A nanobody against cobyrinic acid a,c-diamide synthase

The target was a bacterial cobyrinic acid a,c-diamide synthase, or one domain of it: MIITIASFKGGVGKSTTALHLAVYLQSKADTLLVDGDLNRSALDWASRGALPVKVVDEKQGVKFARQFEHIVIDTPARPDPEDLKTIAEGCDLLVLPTSPDALAIRATLQMVDALHSLQSNYKILLTVIPPKPNRSGSEARLAIQKAGLPIFQGGIRRLAVFQKAALEGISVGQVNDPYSKAAWQCYQQVGREILP

The starting binder was a nanobody (VHH) of 122 residues: EVQLVESGGGVVQPGRSLRLSCAASGFTIRYNEMHWVRQAPGKGLEWIGNIRYDGTTKYNPSLKSLVTISRDDSTNTLYLQMNSLRAEDTAIYYCARIYRFFRLFQEELGYWGKGTLVTVSS

Residues are numbered sequentially along each chain, not by an antibody convention. All structures were computed, and every effect on binding was judged from a predicted interface rather than measured.

The site combined nonpolar target residues, including M1, V62, A65, I71, I73 and I87, with the charged R66, E69, E89 and D92. The binder's CDR1 lay against the target's M1, E69 and H70, CDR2 reached M1 and D92, and CDR3 covered most of the nonpolar surface. Each variant was made from the best binder so far, the incumbent, and compared with it.

In mutant Y99R, predicted target binding diminished. The CDR3 tyrosine had rested against the target's A65 and I71, and the variant could not be placed reliably. In this setting, a charge was probably a poor replacement for a ring on nonpolar surface.

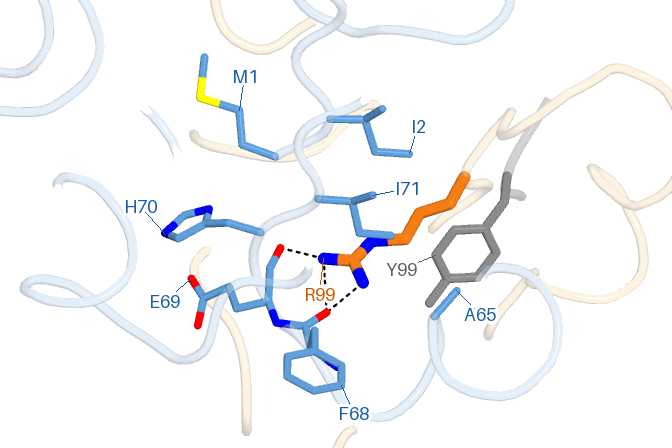
Y99R near target residues A65, E69 and I71, with the old side chain gray, the new one orange and the target's residues blue. These views use one predicted model apiece and draw its polar contacts as dashes; only those that persist from model to model count as bonds in the text.

Taken together, Y99R and L104F were a predicted loss for binding. L104 in CDR3 had fitted against the target's P76, D83 and I87. No dependable arrangement emerged, so the larger phenylalanine did not rescue the arginine, though its own effect remained unknown.

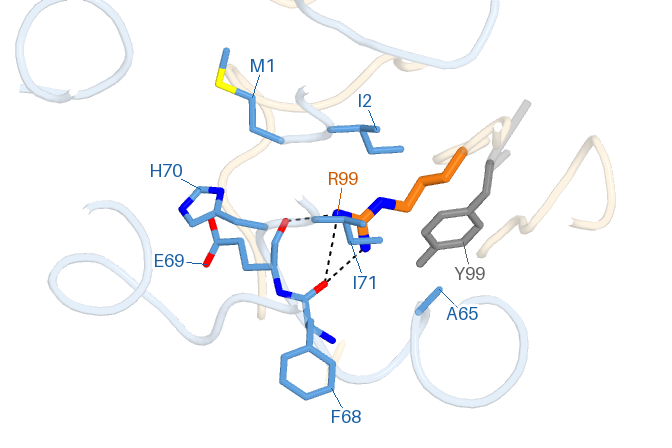
Y99R with target residues M1, I2, A65 and I71.

Due to D54A, the modelled interaction was undermined. The CDR2 aspartate had only grazed the target's N121, yet removing its carboxylate left the binder's placement uncertain. So slight a contact did not explain the result.

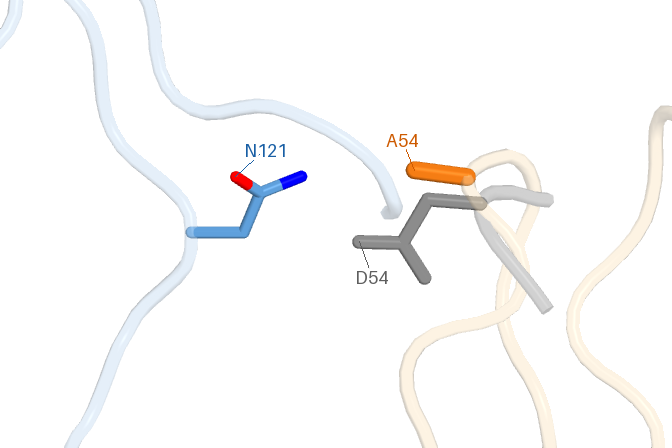
D54A beside target residue N121.

Next to the incumbent, the variant with D54T and L109I was predicted to bind worse. L109 in CDR3 had lain against the target's V62 and R66, while D54 was peripheral. Both new side chains branch near the backbone and may have strained their loops, but there was no trustworthy structure to show it.

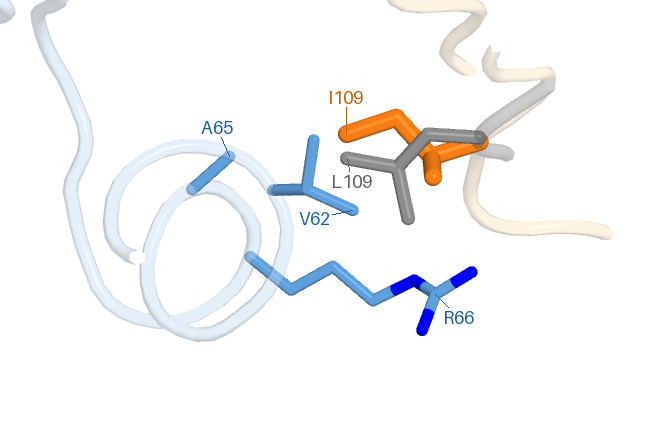
L109I with target residues V62, A65 and R66.

In the mutant carrying G26F and Y99K, predicted binding fell sharply. G26 in CDR1 had made no lasting contact, although glycine can matter to loop shape, and lysine put a charge where Y99 had met nonpolar surface. Either could have explained why no clear binding mode was found.

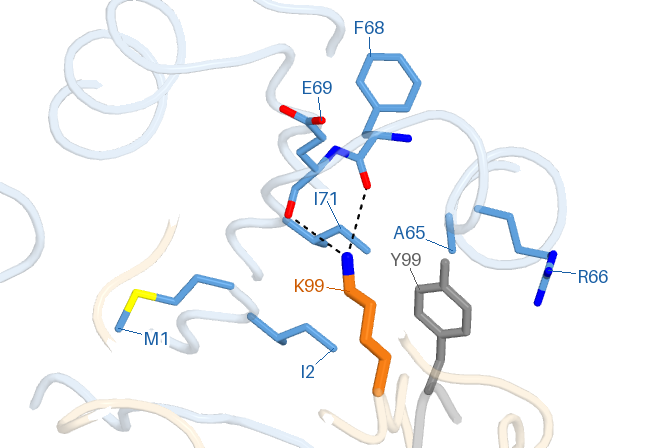
Y99K with target residues I2, A65, E69 and I71.

The pair R52K and F105G amounted to a computed loss for binding. R52 in CDR2 had brushed the target around E89, D92 and N121, while F105 in CDR3 had covered the target's G36 and E58. The variant's position was unresolved. Glycine removed a ring and probably loosened the loop, but its effect could not be separated from the lysine's.

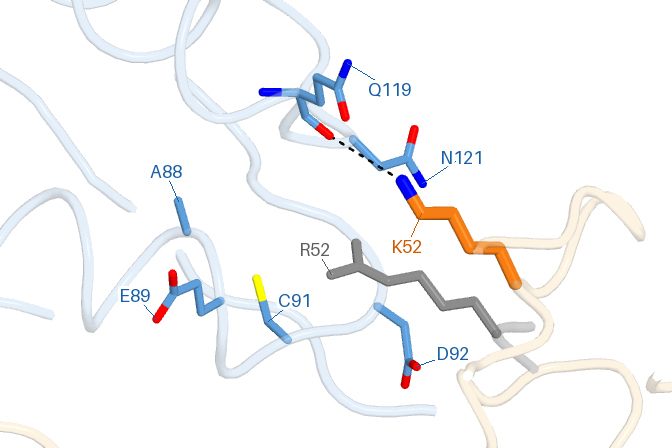
R52K with target residues E89, D92, Q119 and N121.

With K58Y and Y99E, the predicted interaction was severely weakened. The binder's K58, in CDR2, had scarcely reached the target's Q119. No reliable complex was obtained, but a carboxylate replacing Y99 would plausibly have been ill suited to the target's A65 and I71.

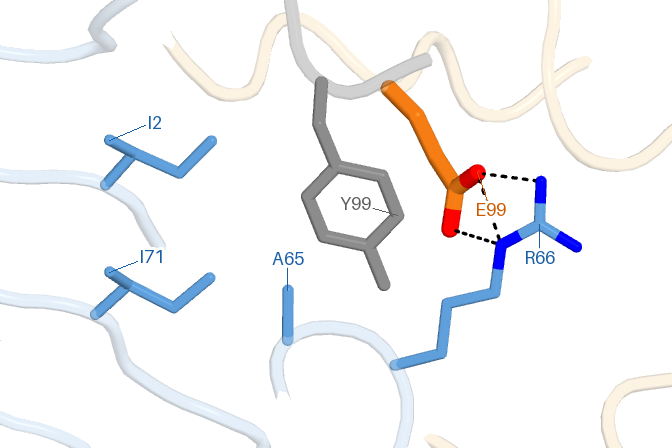
Y99E with target residues I2, A65, R66 and I71.

Compared with the incumbent, still the starting design, the R97H variant was expected to bind far worse. R97 in CDR3 had formed hydrogen bonds to the target backbone at F68 and E69. Histidine, shorter and mostly uncharged, probably could not reproduce them, and the variant had no well-defined placement.

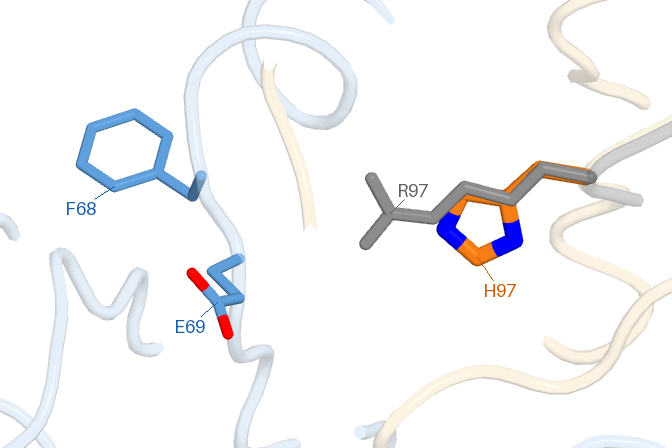
R97H with target residues F68 and E69.

In the mutant combining F102Y and R103L, predicted binding was enhanced. The binder shifted on the target. F102 had contacted the target's G61, V62 and A65, whereas Y102 lay against D83, T86 and I87 and formed a hydrogen bond to D83. R103 had merely skimmed the target's T86, whereas L103 settled against G36, I73 and P76.

CDR2 gained contacts with the target's L93, Q119 and N121, while the binder's T28 lost a hydrogen bond to E69 and its Y99 left I71. Trading a little-used charge for nonpolar packing probably helped, although neither substitution was tested alone. Both were carried forward.

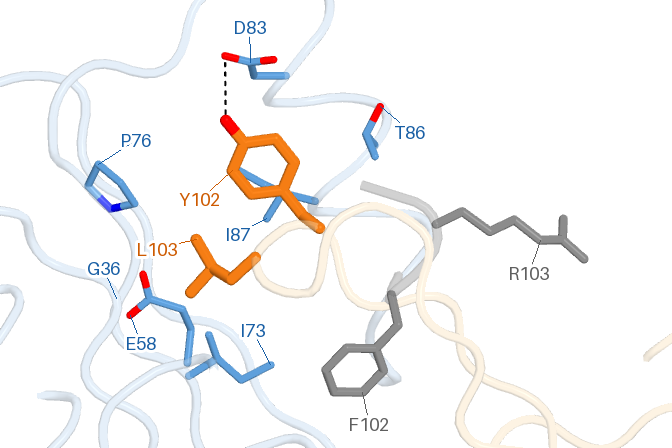
F102Y and R103L, with the old binder laid onto the new pose, near target residues I73, P76, D83 and I87.

Together, Y31F and Y99V were a large predicted loss for binding. In the new incumbent, Y31 of CDR1 touched the target's M1, L195 and P196, and Y99 met its I2, C91 and D92, with a hydrogen bond to D92. Both hydroxyls and one ring were removed, and no credible complex remained. Valine's inability to make that bond was one possible cause.

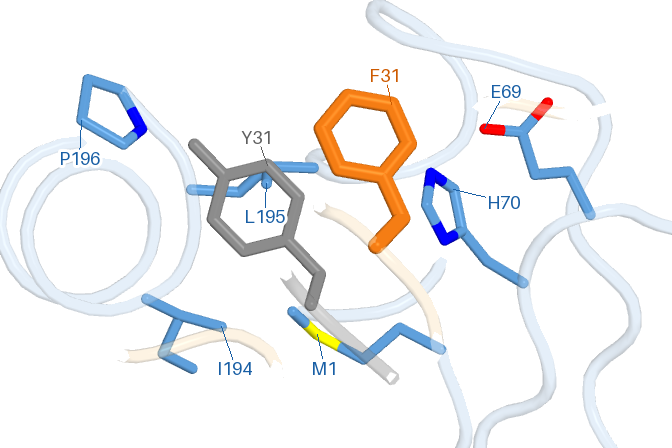
Y31F with target residues M1, H70, L195 and P196.

Owing to G110S, the modelled interaction was reinforced. The backbone of this CDR3 glycine had formed a hydrogen bond to the target's R66, whereas serine made no persistent contact. The binder shifted again: its T28 and N32 gained hydrogen bonds to the target's E69 and D92, and its R52 replaced D54 against N121. Bonds to the target backbone at M1 and I194 were lost. Serine may have acted indirectly by restricting the loop, and this variant became the incumbent.

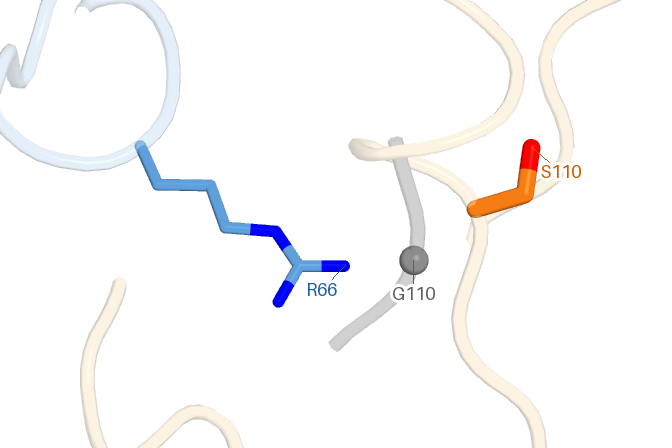
G110S beside target residue R66.

Next to that incumbent, the variant with F101M and Q106S was predicted to bind less well. Q106 in CDR3 had touched the target's I73 and G90 and bonded to the G90 backbone, while F101 had only grazed T86. Neither replacement held a contact, and the binder's N32 and Y111 lost hydrogen bonds to the target's D92 and R66. Serine was probably too short to stand in for glutamine.

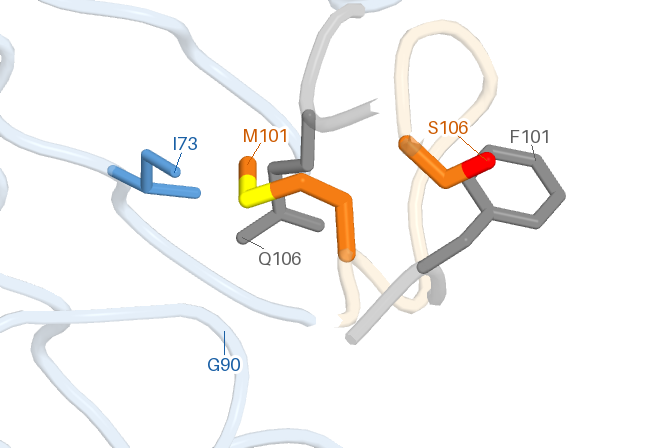
Q106S and F101M with target residues I73 and G90.

In the mutant bearing Y99R and E107I, predicted binding increased. Y99 had lain against the target's I2, G90, C91 and D92. As the binder moved once more, R99 instead formed hydrogen bonds to the target backbone at A65, F68 and E69. I107 reached the target's V62, where the glutamate had lacked a stable partner. The binder's T28 and Y31 gained backbone bonds to E69 and M1, although its N32 and E33 lost bonds to D92.

Both substitutions were kept. Y99R had been unfavorable in the starting design, where the binder's R97 already occupied the F68 and E69 backbone. Its value therefore seemed to depend on the surrounding loop, and its share of this gain was not isolated.

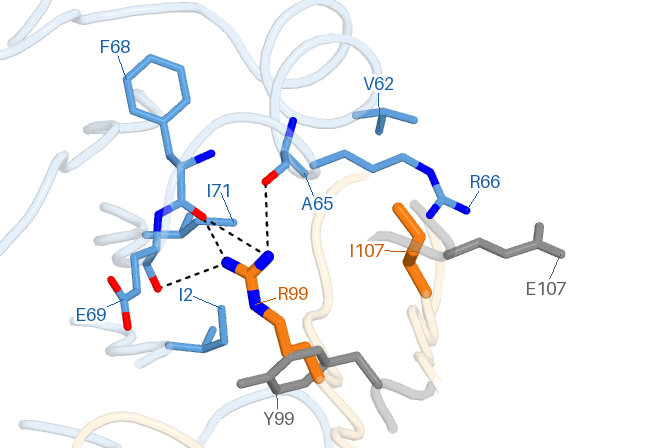
Y99R and E107I, with the old binder laid onto the new pose, near target residues V62, A65, F68 and E69.

The pair F101V and Q106L made little difference to computed binding. F101 now rested on the target's I2 and A65, and valine found comparable nonpolar partners in I2 and I71. The binder's position 106 by now only brushed the target's E89 and G90, as glutamine or leucine. The incumbent was retained.

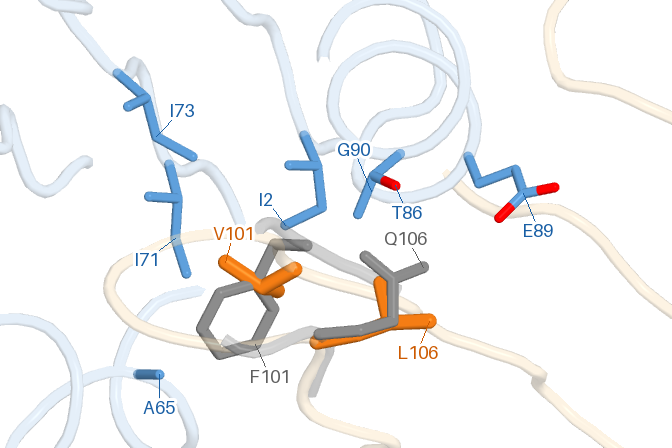
F101V and Q106L with target residues I2, A65, I71, E89 and G90.

Due to Y31H and R99L, the predicted interaction was weakened. H31 stayed against the target's K28, H70 and L195 but lost the contact with E69 and the backbone bond to M1. L99 touched the target's I2 but could not supply arginine's hydrogen bonds. New contacts from the binder's F27, N32 and R97, the last returning to the E69 backbone, apparently did not compensate.

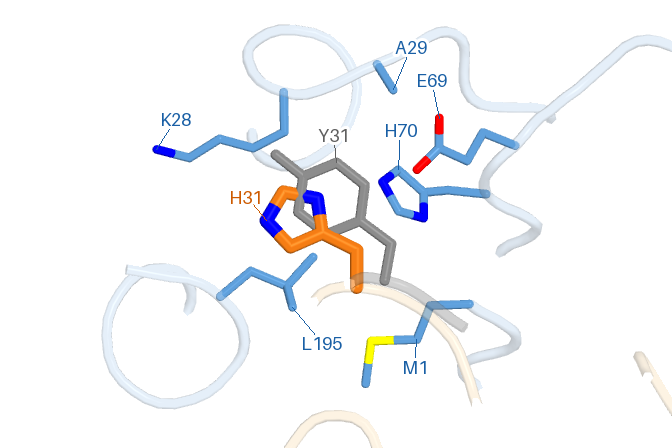
Y31H with target residues M1, K28, E69, H70 and L195.

Against the incumbent, the variant with Y53Q and R100L was expected to bind far worse. Y53 in CDR2 had covered the target's M1, D92 and L93, whereas R100 in CDR3 had made only glancing contacts around E89 and G90. The variant could not be positioned with confidence. Loss of the aromatic ring was a plausible cause, as was loss of a positive charge near acidic surface.

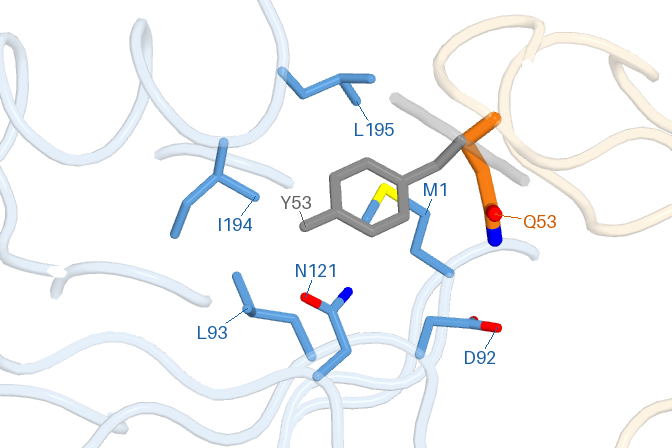
Y53Q with target residues M1, D92, L93 and N121.

In mutant F101V, predicted binding was essentially preserved. Valine kept the contact with the target's I2 and exchanged A65 for I71 and I73, while the binder's Y102 gained packing against G90. A smaller nonpolar side chain seemed sufficient here, but the incumbent stayed.

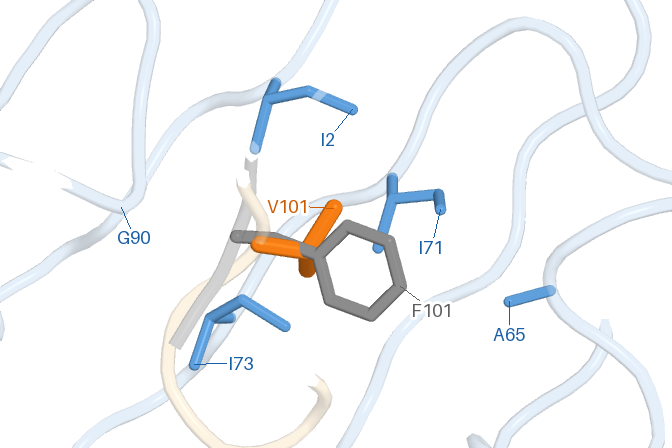
F101V with target residues I2, A65, I71, I73 and G90.

The best design carried Y99R, F102Y, R103L, E107I and G110S, all in CDR3. It was predicted to bind far better than the starting nanobody, although its interface was modelled with only moderate confidence.

Its sequence was: EVQLVESGGGVVQPGRSLRLSCAASGFTIRYNEMHWVRQAPGKGLEWIGNIRYDGTTKYNPSLKSLVTISRDDSTNTLYLQMNSLRAEDTAIYYCARIRRFYLLFQIELSYWGKGTLVTVSS

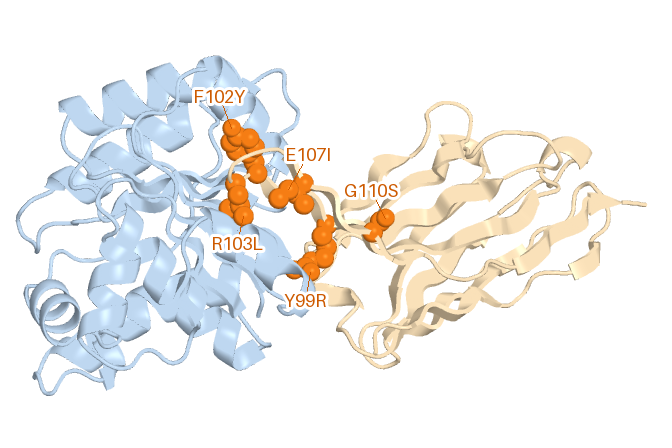
The final complex, with the target pale blue, the binder pale orange and the side chains that differ from the start as orange spheres.

For this target, the predictions favored a largely nonpolar CDR3. The binder's L103 lay against the target's V34, G61, V62 and I73, its F105 and I107 against V62, its L104 against E58 and K59, and its L109 against A65 and R66. An aromatic Y102 covered the target's T86 and I87, and position 101 accepted phenylalanine or valine. The predictions also favored an arginine able to bond to the target backbone at F68 and E69, supplied first by position 97 and finally by 99, along with tyrosines at binder positions 31 and 53 around the target's M1 and serine at 110.

They disfavored shortening side chains that were engaged with the target, replacing D54 in the starting design, and putting a charge at position 99 in the original loop. Much of this evidence came from paired substitutions, and each preference was best read within the pose in which it arose.